User: The target is a copper chaperone from Leptospira wolffii, possibly a single domain of it, and the binder is a nanobody. How does the starting design sit?
Target: MYELILEGMTCSHCAKTVEKAVLSAEPSSKPSVDLDTQKVTVDNGDIEKISQAIEDSGYSVVSTRKL
Starting design: QVQLQESGGGLEQPGGSLRLSCATSGVTGRIFIIGWYRQAPGKQRELVATFARGGTAIYADFVEGRFTISRDNAKNTVYLQMNGLRPEDTAVYYCHAIIDDDEADELLHYWGQGTQVTVSS

Computed backbone of the complex, before any changes:
Amino acid sequence: MYELILEGMTCSHCAKTVEKAVLSAEPSSKPSVDLDTQKVTVDNGDIEKISQAIEDSGYSVVSTRKL
Amino acid sequence: QVQLQESGGGLEQPGGSLRLSCATSGVTGRIFIIGWYRQAPGKQRELVATFARGGTAIYADFVEGRFTISRDNAKNTVYLQMNGLRPEDTAVYYCHAIIDDDEADELLHYWGQGTQVTVSS
Repeated sequence: MYELILEGMTCSHCAKTVEKAVLSAEPSSKPSVDLDTQKVTVDNGDIEKISQAIEDSGYSVVSTRKL
Repeated sequence: QVQLQESGGGLEQPGGSLRLSCATSGVTGRIFIIGWYRQAPGKQRELVATFARGGTAIYADFVEGRFTISRDNAKNTVYLQMNGLRPEDTAVYYCHAIIDDDEADELLHYWGQGTQVTVSS
């Protein structure tokens, strides 16, 4: 399980866009987006692909860590 | 109401074939992802095959070219052609859809009731 800290997620539409980006990169993953903390958790997948997909959608990935 | 109805499961011999169908109805938004998962007794549900964004088919490694996902948009149906069946393919197979409804703030997840596939050992 990975935790990604993002920057620029300010609305619920932003959260859906990030979830779609993660699912586009890893369709079997289970992303969970928390707007209050600017965090995304993902149960599995290639973290480099996921990070790139999020950034391609217009959000910065500030840090990642394995939980 | 979104409904996913699986069919086509059954009992097969090793090396045999089955074709699963998932008929969709009641979709009010856009299907973002649709595909197949399976769950064997005592195991976690796992991806088998799915259509991702843009219509690209993605397969789990264990499929090894034996299964093919396809769709017929005129019939609102997604198929899984399963060839070269093995005893380890025995599981309940579920249709899974993720719907992007413009009126919803989040993606909507739906599961079918499942269809049993049994491959004799």

Reply: Structures and binding effects here are all predictions; none of these binders has been made or assayed. Numbering is sequential along each chain.

The nanobody lies against a target helix. In CDR3, Asp100 forms salt bridges with target Lys16 and Lys20, while Leu107 rests against those lysines and target Glu19. CDR1 covers target Leu23, and CDR2 meets target Pro27. Each step makes replacements in the parent, the best design so far.

User: What do p.Asp105Asn and p.Leu107Val do in CDR3?

Reply: Predicted affinity is lower. Asp105 touches target Ser12 in the parent, and valine may be too short to fill Leu107's place on the helix. The variant has no reliable placement, so its contacts are unknown.

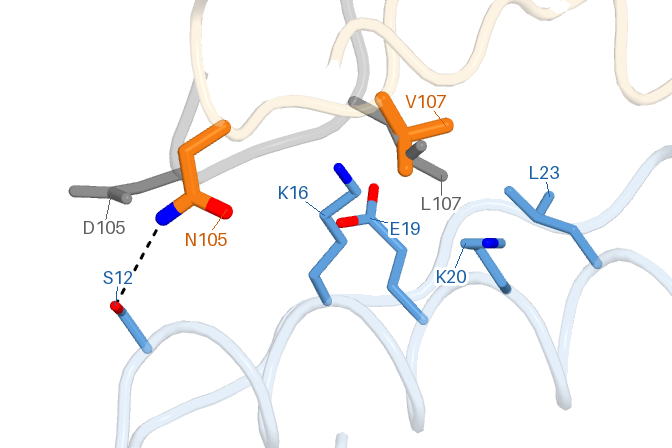
Replacements p.Asp105Asn and p.Leu107Val near target Ser12, Lys16, Glu19 and Lys20, with old side chains gray, new ones orange and target residues blue. Dashes in these pictures mark polar contacts in a single prediction; the text goes by what most predictions agree on, which may be fewer bonds.

User: And p.Phe32Leu in CDR1 with p.Glu106Ser in CDR3?

Reply: Computed binding goes down, and the pose is uncertain. Glu106 only grazes target Lys16, so losing Phe32's ring against target Lys20 and Leu23 seems the likelier cause.

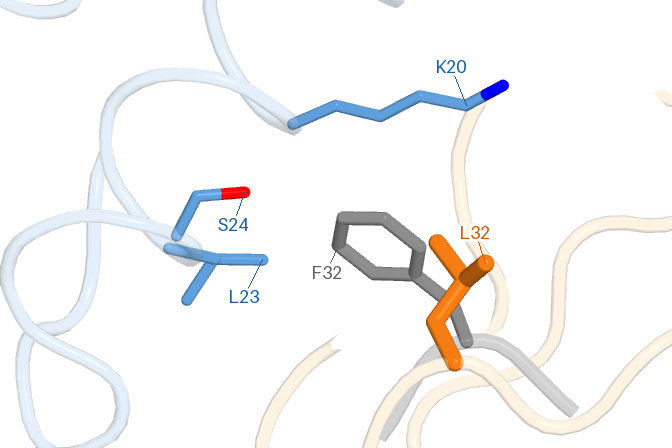
Replacement p.Phe32Leu beside target Lys20 and Leu23.

User: What about p.Ile58Met in CDR2 with p.Ala104Gly in CDR3?

Reply: Predicted affinity is about the same, so the parent stays. Methionine covers target Pro27 as isoleucine does, and glycine keeps the backbone hydrogen bond to target Lys16. Asp105 gains a hydrogen bond to target Ser12, without evident benefit.

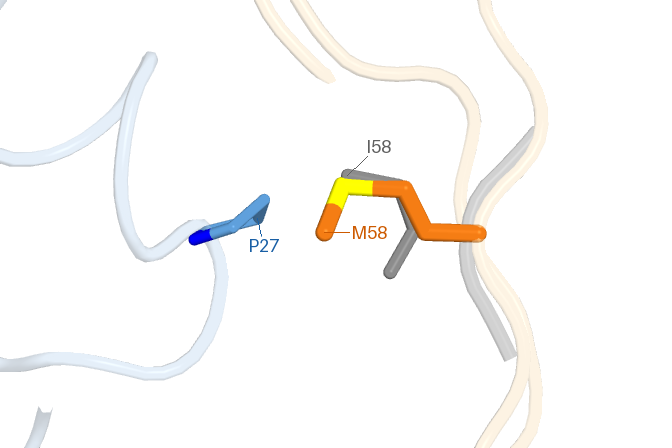
Replacement p.Ile58Met beside target Pro27.

User: How do p.Ile33Tyr in CDR1 and p.Ala104Val fare?

Reply: They outperform the parent in silico and both carry forward. Tyrosine keeps isoleucine's contact with target Leu23 and Pro27 and adds a hydrogen bond to the Leu23 backbone. Val104 still bonds to target Lys16. Elsewhere, Asp105 and His109 gain hydrogen bonds to target Ser12 and Glu19 respectively, while Ile98 eases off target Leu23. Neither replacement can be credited alone.

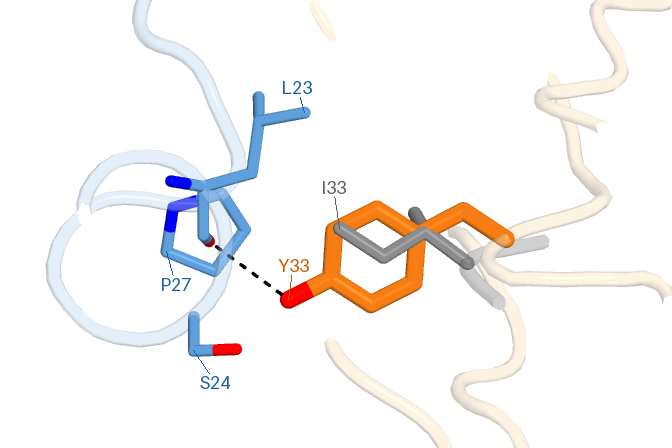
Replacement p.Ile33Tyr beside target Leu23 and Pro27.

User: Next, p.Tyr33Asn, p.Asp101Glu and p.Leu107Phe?

Reply: Computed binding goes down sharply, with no dependable pose. Asparagine lacks the ring covering target Leu23 and Pro27, while the CDR3 replacements may disturb Asp101's backbone bond to target Lys16 and Leu107's fit.

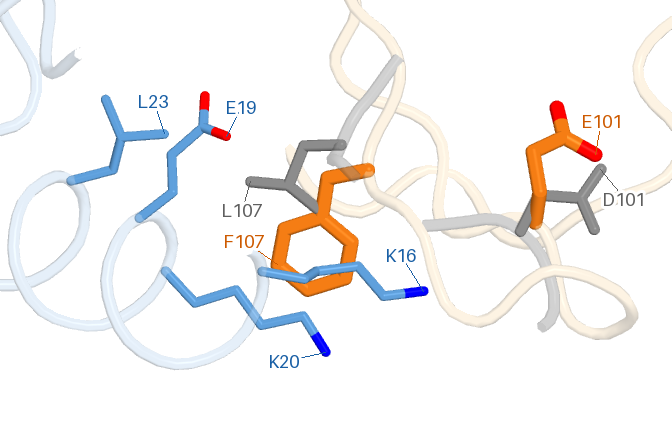
Replacements p.Asp101Glu and p.Leu107Phe near target Lys16, Glu19 and Lys20, overlaid on the parent's pose.

User: What about p.Asp101Lys with p.Leu107Met?

Reply: Predicted affinity is much lower, and the docking is unresolved. Lysine puts positive charge near target Lys16, and flexible methionine may fit the helix less snugly than leucine.

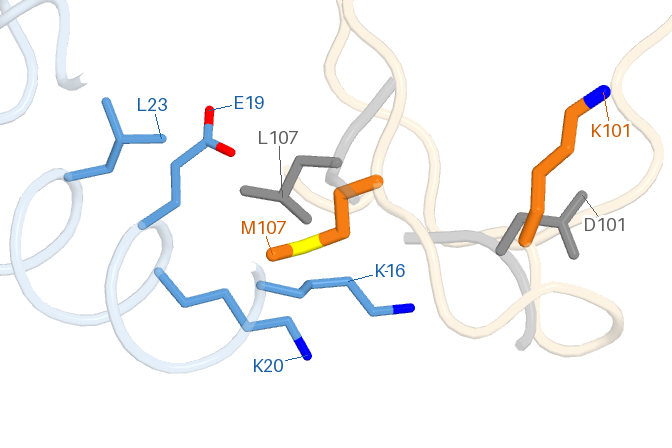
Replacements p.Asp101Lys and p.Leu107Met near target Lys16 and Lys20, overlaid on the parent's pose.

User: And p.Ile98Leu with p.Val104Ala, both in CDR3?

Reply: The pair underperforms badly in silico, without a trustworthy pose. Ile98 only brushes target Leu23, and Val104 bonds to target Lys16 through backbone, so the contacts do not explain the drop.

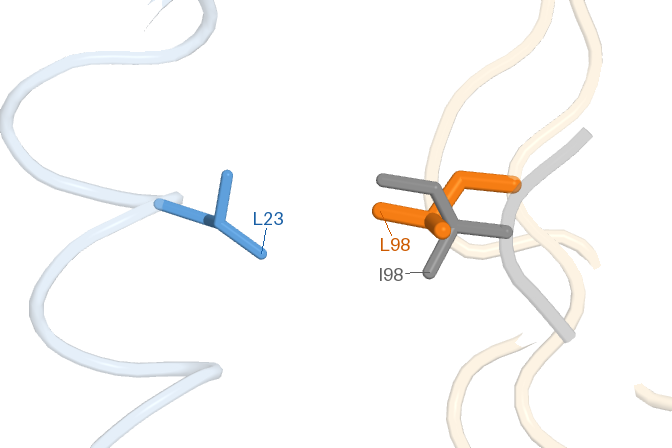
Replacement p.Ile98Leu beside target Leu23.

User: What follows from p.Asp101Leu, p.Asp105Ser and p.Glu106Thr?

Reply: Computed binding goes far down, leaving the placement unclear. Three acidic side chains disappear from a loop facing target lysines, perhaps weakening the attraction. Asp105's hydrogen bond to target Ser12 is also at risk.

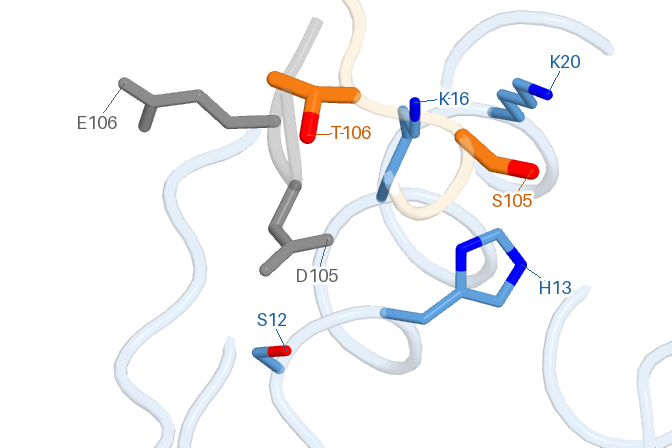
Replacements p.Asp105Ser and p.Glu106Thr near target Ser12 and Lys16, overlaid on the parent's pose.

User: How about p.Asp105Glu with p.Leu107Val?

Reply: Predicted affinity is far lower, and no pose is convincing. Glutamate keeps the charge near target Ser12 but reaches farther. Valine again shortens the side chain facing target Lys16, Glu19 and Lys20, making it a suspect.

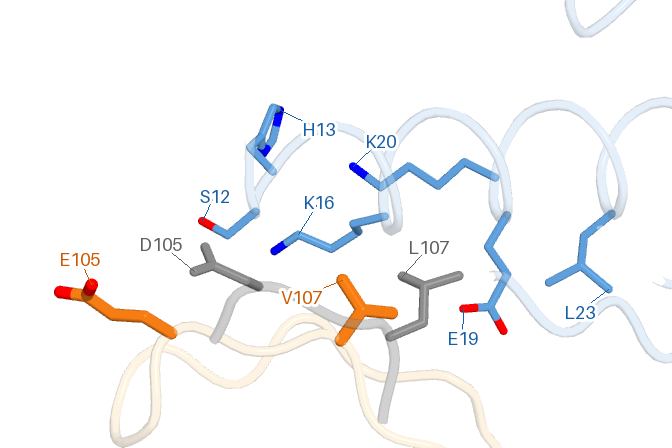
Replacements p.Asp105Glu and p.Leu107Val near target Ser12, Lys16 and Glu19, overlaid on the parent's pose.

User: What do p.Asp105Gln, p.Glu106Phe and p.Leu108Glu do in CDR3?

Reply: Computed binding goes up substantially, and all three enter the parent. Where glutamate hardly reached the target, Phe106 lies against target Ala15, Glu19 and Val33, plausibly burying nonpolar surface. Gln105 bonds to the backbone of target Ser12 and reaches target Leu35. Position 108 has no lasting contact before or after.

Leu107 gains a backbone hydrogen bond to target Glu19 as His109 loses its bond there, and Ile98 returns to target Leu23. One possible cost is that CDR2's Arg53 nears the similarly charged target Lys20.

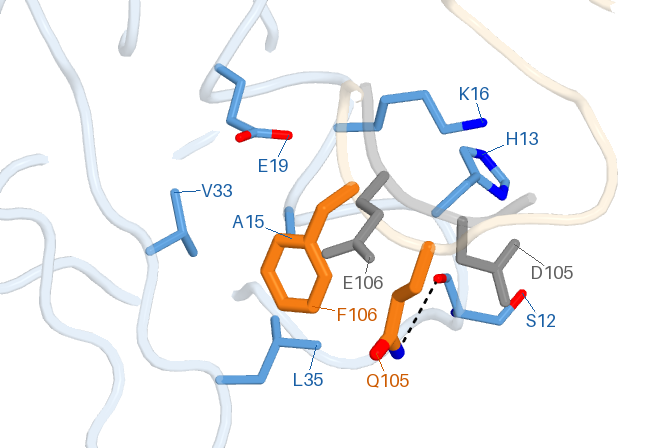
Replacements p.Asp105Gln and p.Glu106Phe near target Ser12, Ala15, Glu19, Val33 and Leu35.

User: Then p.Tyr33Ile, p.Asp100Leu and p.Phe106Leu?

Reply: This variant underperforms severely in silico and cannot be placed reliably. It removes two contacting rings and the charge that pairs with target Lys16 and Lys20; any of these could matter.

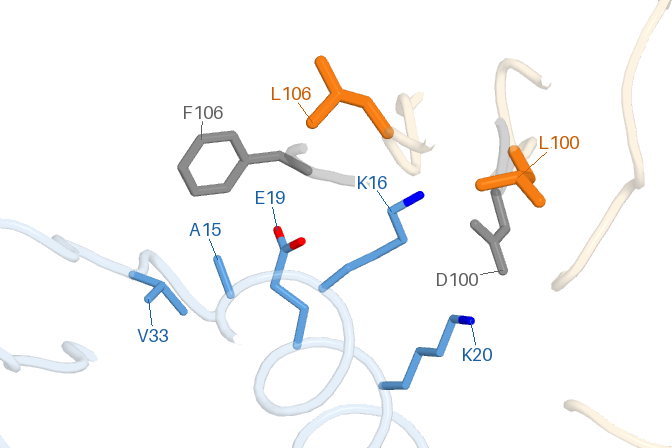
Replacements p.Asp100Leu and p.Phe106Leu near target Ala15, Lys16, Lys20 and Val33, overlaid on the parent's pose.

User: And p.Ile98Leu with p.Phe106Met?

Reply: Predicted affinity is much lower, with the pose in doubt. Methionine lacks a flat face for target Ala15 and Val33, but leucine at 98, beside target Leu23, also featured in an earlier drop.

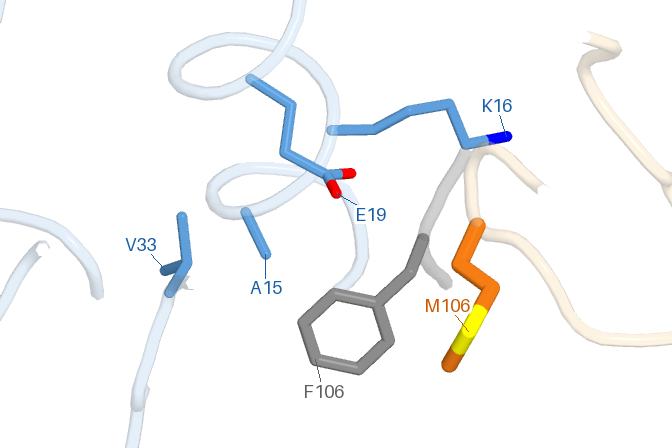
Replacement p.Phe106Met near target Ala15, Glu19 and Val33, overlaid on the parent's pose.

User: What about p.Gln105Asp with p.Phe106Glu?

Reply: Computed binding goes down steeply. Asp105 merely touches target Ser12, and Glu106 abandons the ring's patch, just skimming target Lys16. Ile98's contact with target Leu23 and Leu107's bond to target Glu19 vanish too. Since Glu108 remains, the earlier gain appears to depend on position 105, 106 or both.

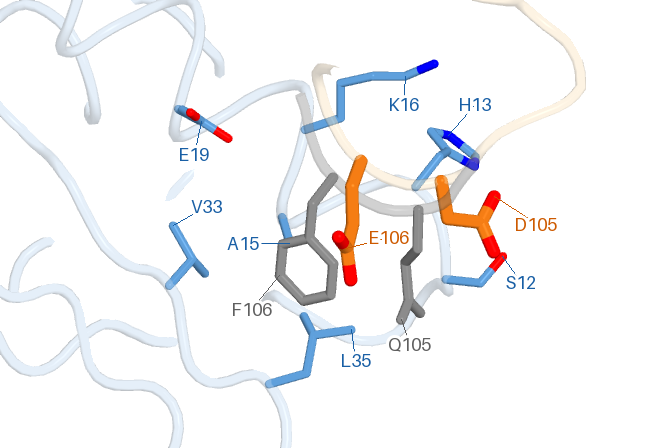
Replacements p.Gln105Asp and p.Phe106Glu near target Ser12, Ala15, Lys16 and Val33.

User: How do p.Tyr33Ala and p.Leu107Tyr fare?

Reply: They underperform heavily in silico, with no settled pose. Alanine probably leaves target Leu23 and Pro27 uncovered, while tyrosine may crowd the helix where leucine fits.

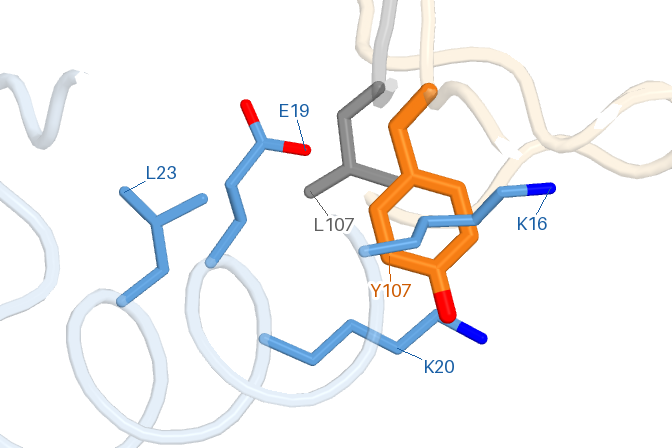
Replacement p.Leu107Tyr near target Lys16, Glu19 and Lys20, overlaid on the parent's pose.

User: And p.Tyr33Val with p.Gln105Asp?

Reply: Predicted affinity is far lower. Valine loses target Leu23 and scarcely reaches target Pro27. Asp105 touches target Ser12 and bonds to target His13, but gives up the Ser12 backbone bond and target Leu35. Framework Leu47 leaves target Pro27 and Phe106 leaves target Ala15, suggesting a looser fit, although Arg53 also draws away from target Lys20.

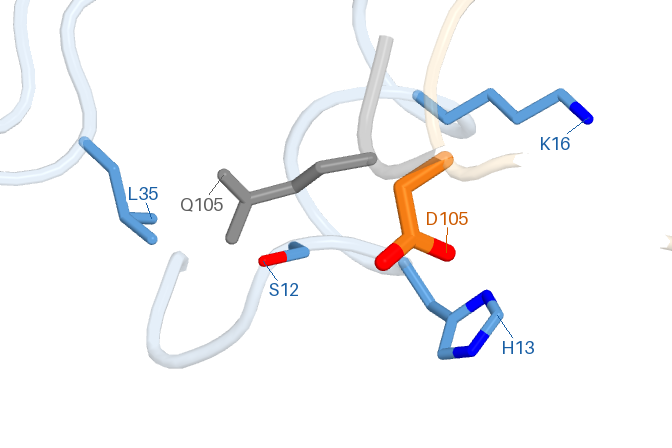
Replacement p.Gln105Asp near target Ser12, His13 and Leu35.

User: What about p.Phe32Thr with p.Val104Leu?

Reply: Computed binding goes down markedly, and the arrangement is uncertain. Small, polar threonine probably cannot cover target Lys20 and Leu23 as the ring does. Leucine also adds bulk where the backbone meets target Lys16.

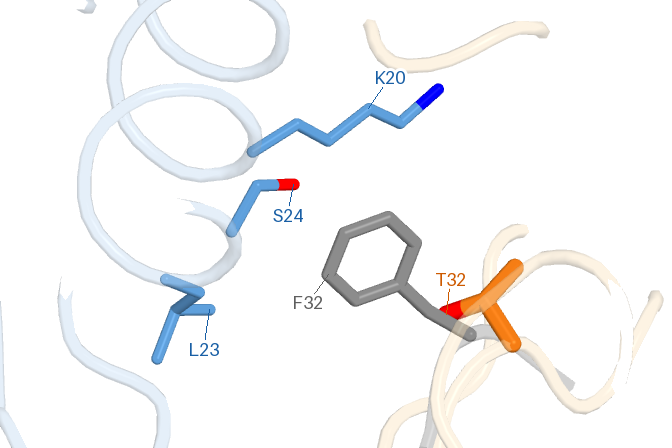
Replacement p.Phe32Thr near target Lys20 and Leu23, overlaid on the parent's pose.

User: Next, p.Gly29Ser in CDR1 with p.Val104Ala?

Reply: Predicted affinity is higher, and both carry forward. Position 29 has no persistent target contact either way. Ala104 keeps the backbone bond to target Lys16 and adds one to target His13. Asp102 also gains a backbone bond to target His13, Gln105 pairs backbone to backbone with target Lys16, and Asp100 settles against that lysine. The loop may sit closer, but alanine here also accompanied a drop alongside p.Ile98Leu, so any benefit probably depends on context.

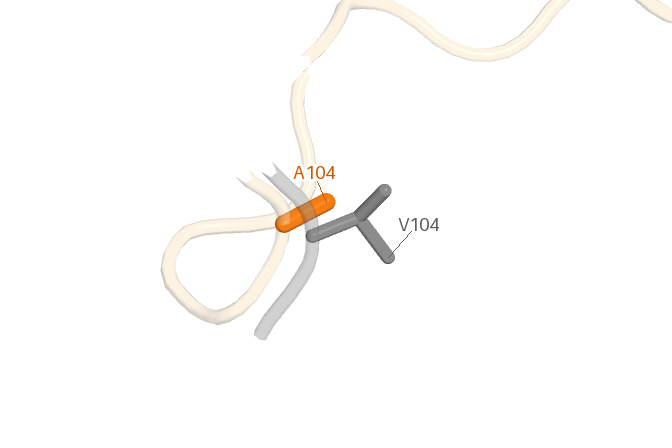
Replacement p.Val104Ala, with no target residue close enough to draw.

User: And p.Arg30Ser in CDR1 with p.Gly54Asp in CDR2?

Reply: Computed binding is essentially unchanged, and the parent stays. Neither position engages the target steadily, before or after.

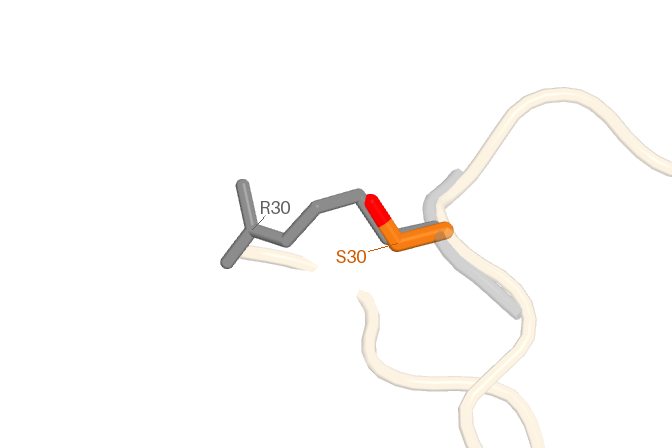
Replacement p.Arg30Ser, with no target residue close enough to draw.

User: What do p.Phe106Met and p.Leu107Tyr do together?

Reply: The pair underperforms greatly in silico, with no credible pose. Losing the ring on target Ala15 and Val33 while enlarging its neighbor may unseat CDR3 from the helix.

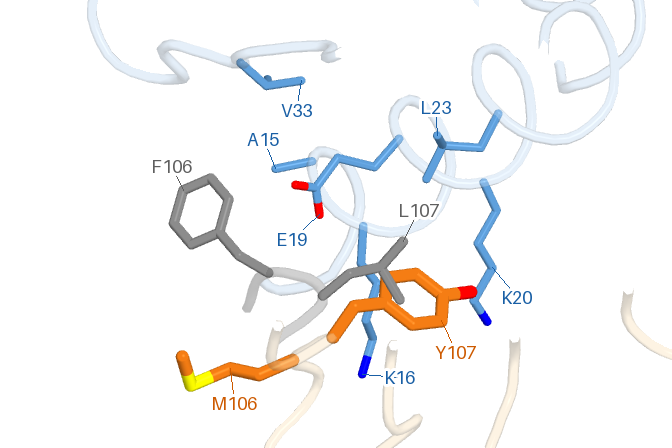
Replacements p.Phe106Met and p.Leu107Tyr near target Ala15, Lys16, Glu19 and Val33, overlaid on the parent's pose.

User: Which design is best overall?

Reply: The one carrying p.Gly29Ser, p.Ile33Tyr, p.Asp105Gln, p.Glu106Phe and p.Leu108Glu, with position 104 back at alanine. Its predicted affinity is far higher than the starting design's, and its interface is modelled with confidence.
Final design: QVQLQESGGGLEQPGGSLRLSCATSGVTSRIFYIGWYRQAPGKQRELVATFARGGTAIYADFVEGRFTISRDNAKNTVYLQMNGLRPEDTAVYYCHAIIDDDEAQFLEHYWGQGTQVTVSS

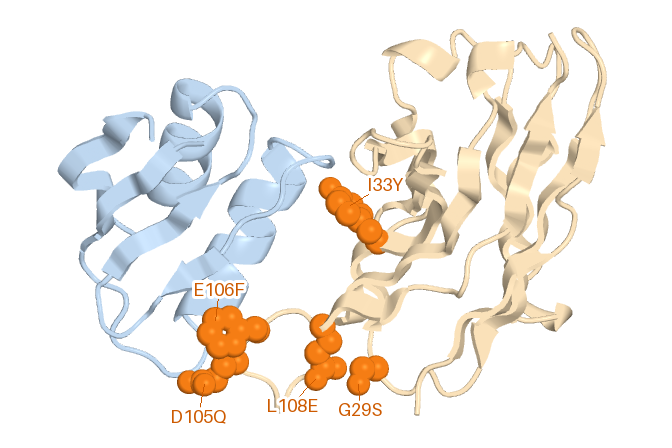
The final complex, with target pale blue, binder pale orange and side chains differing from the start as orange spheres.

User: What does this target want from a binder?

Reply: The predictions favor aromatic side chains at three binder positions: Phe32 on target Lys20 and Leu23, Tyr33 on target Leu23 and Pro27, and Phe106 on target Ala15, Glu19 and Val33. They also favor Leu107 against the helix and acidic Asp100 between target Lys16 and Lys20. A loop with Asp101, Asp102, Ala104 and Gln105 supplies backbone hydrogen bonds to target His13 and Lys16.

They argue against removing those rings, replacing Leu107 or Ile98, or stripping acidic charge from positions 100 and 101. Because replacements come in groups, these preferences for individual positions remain inferences.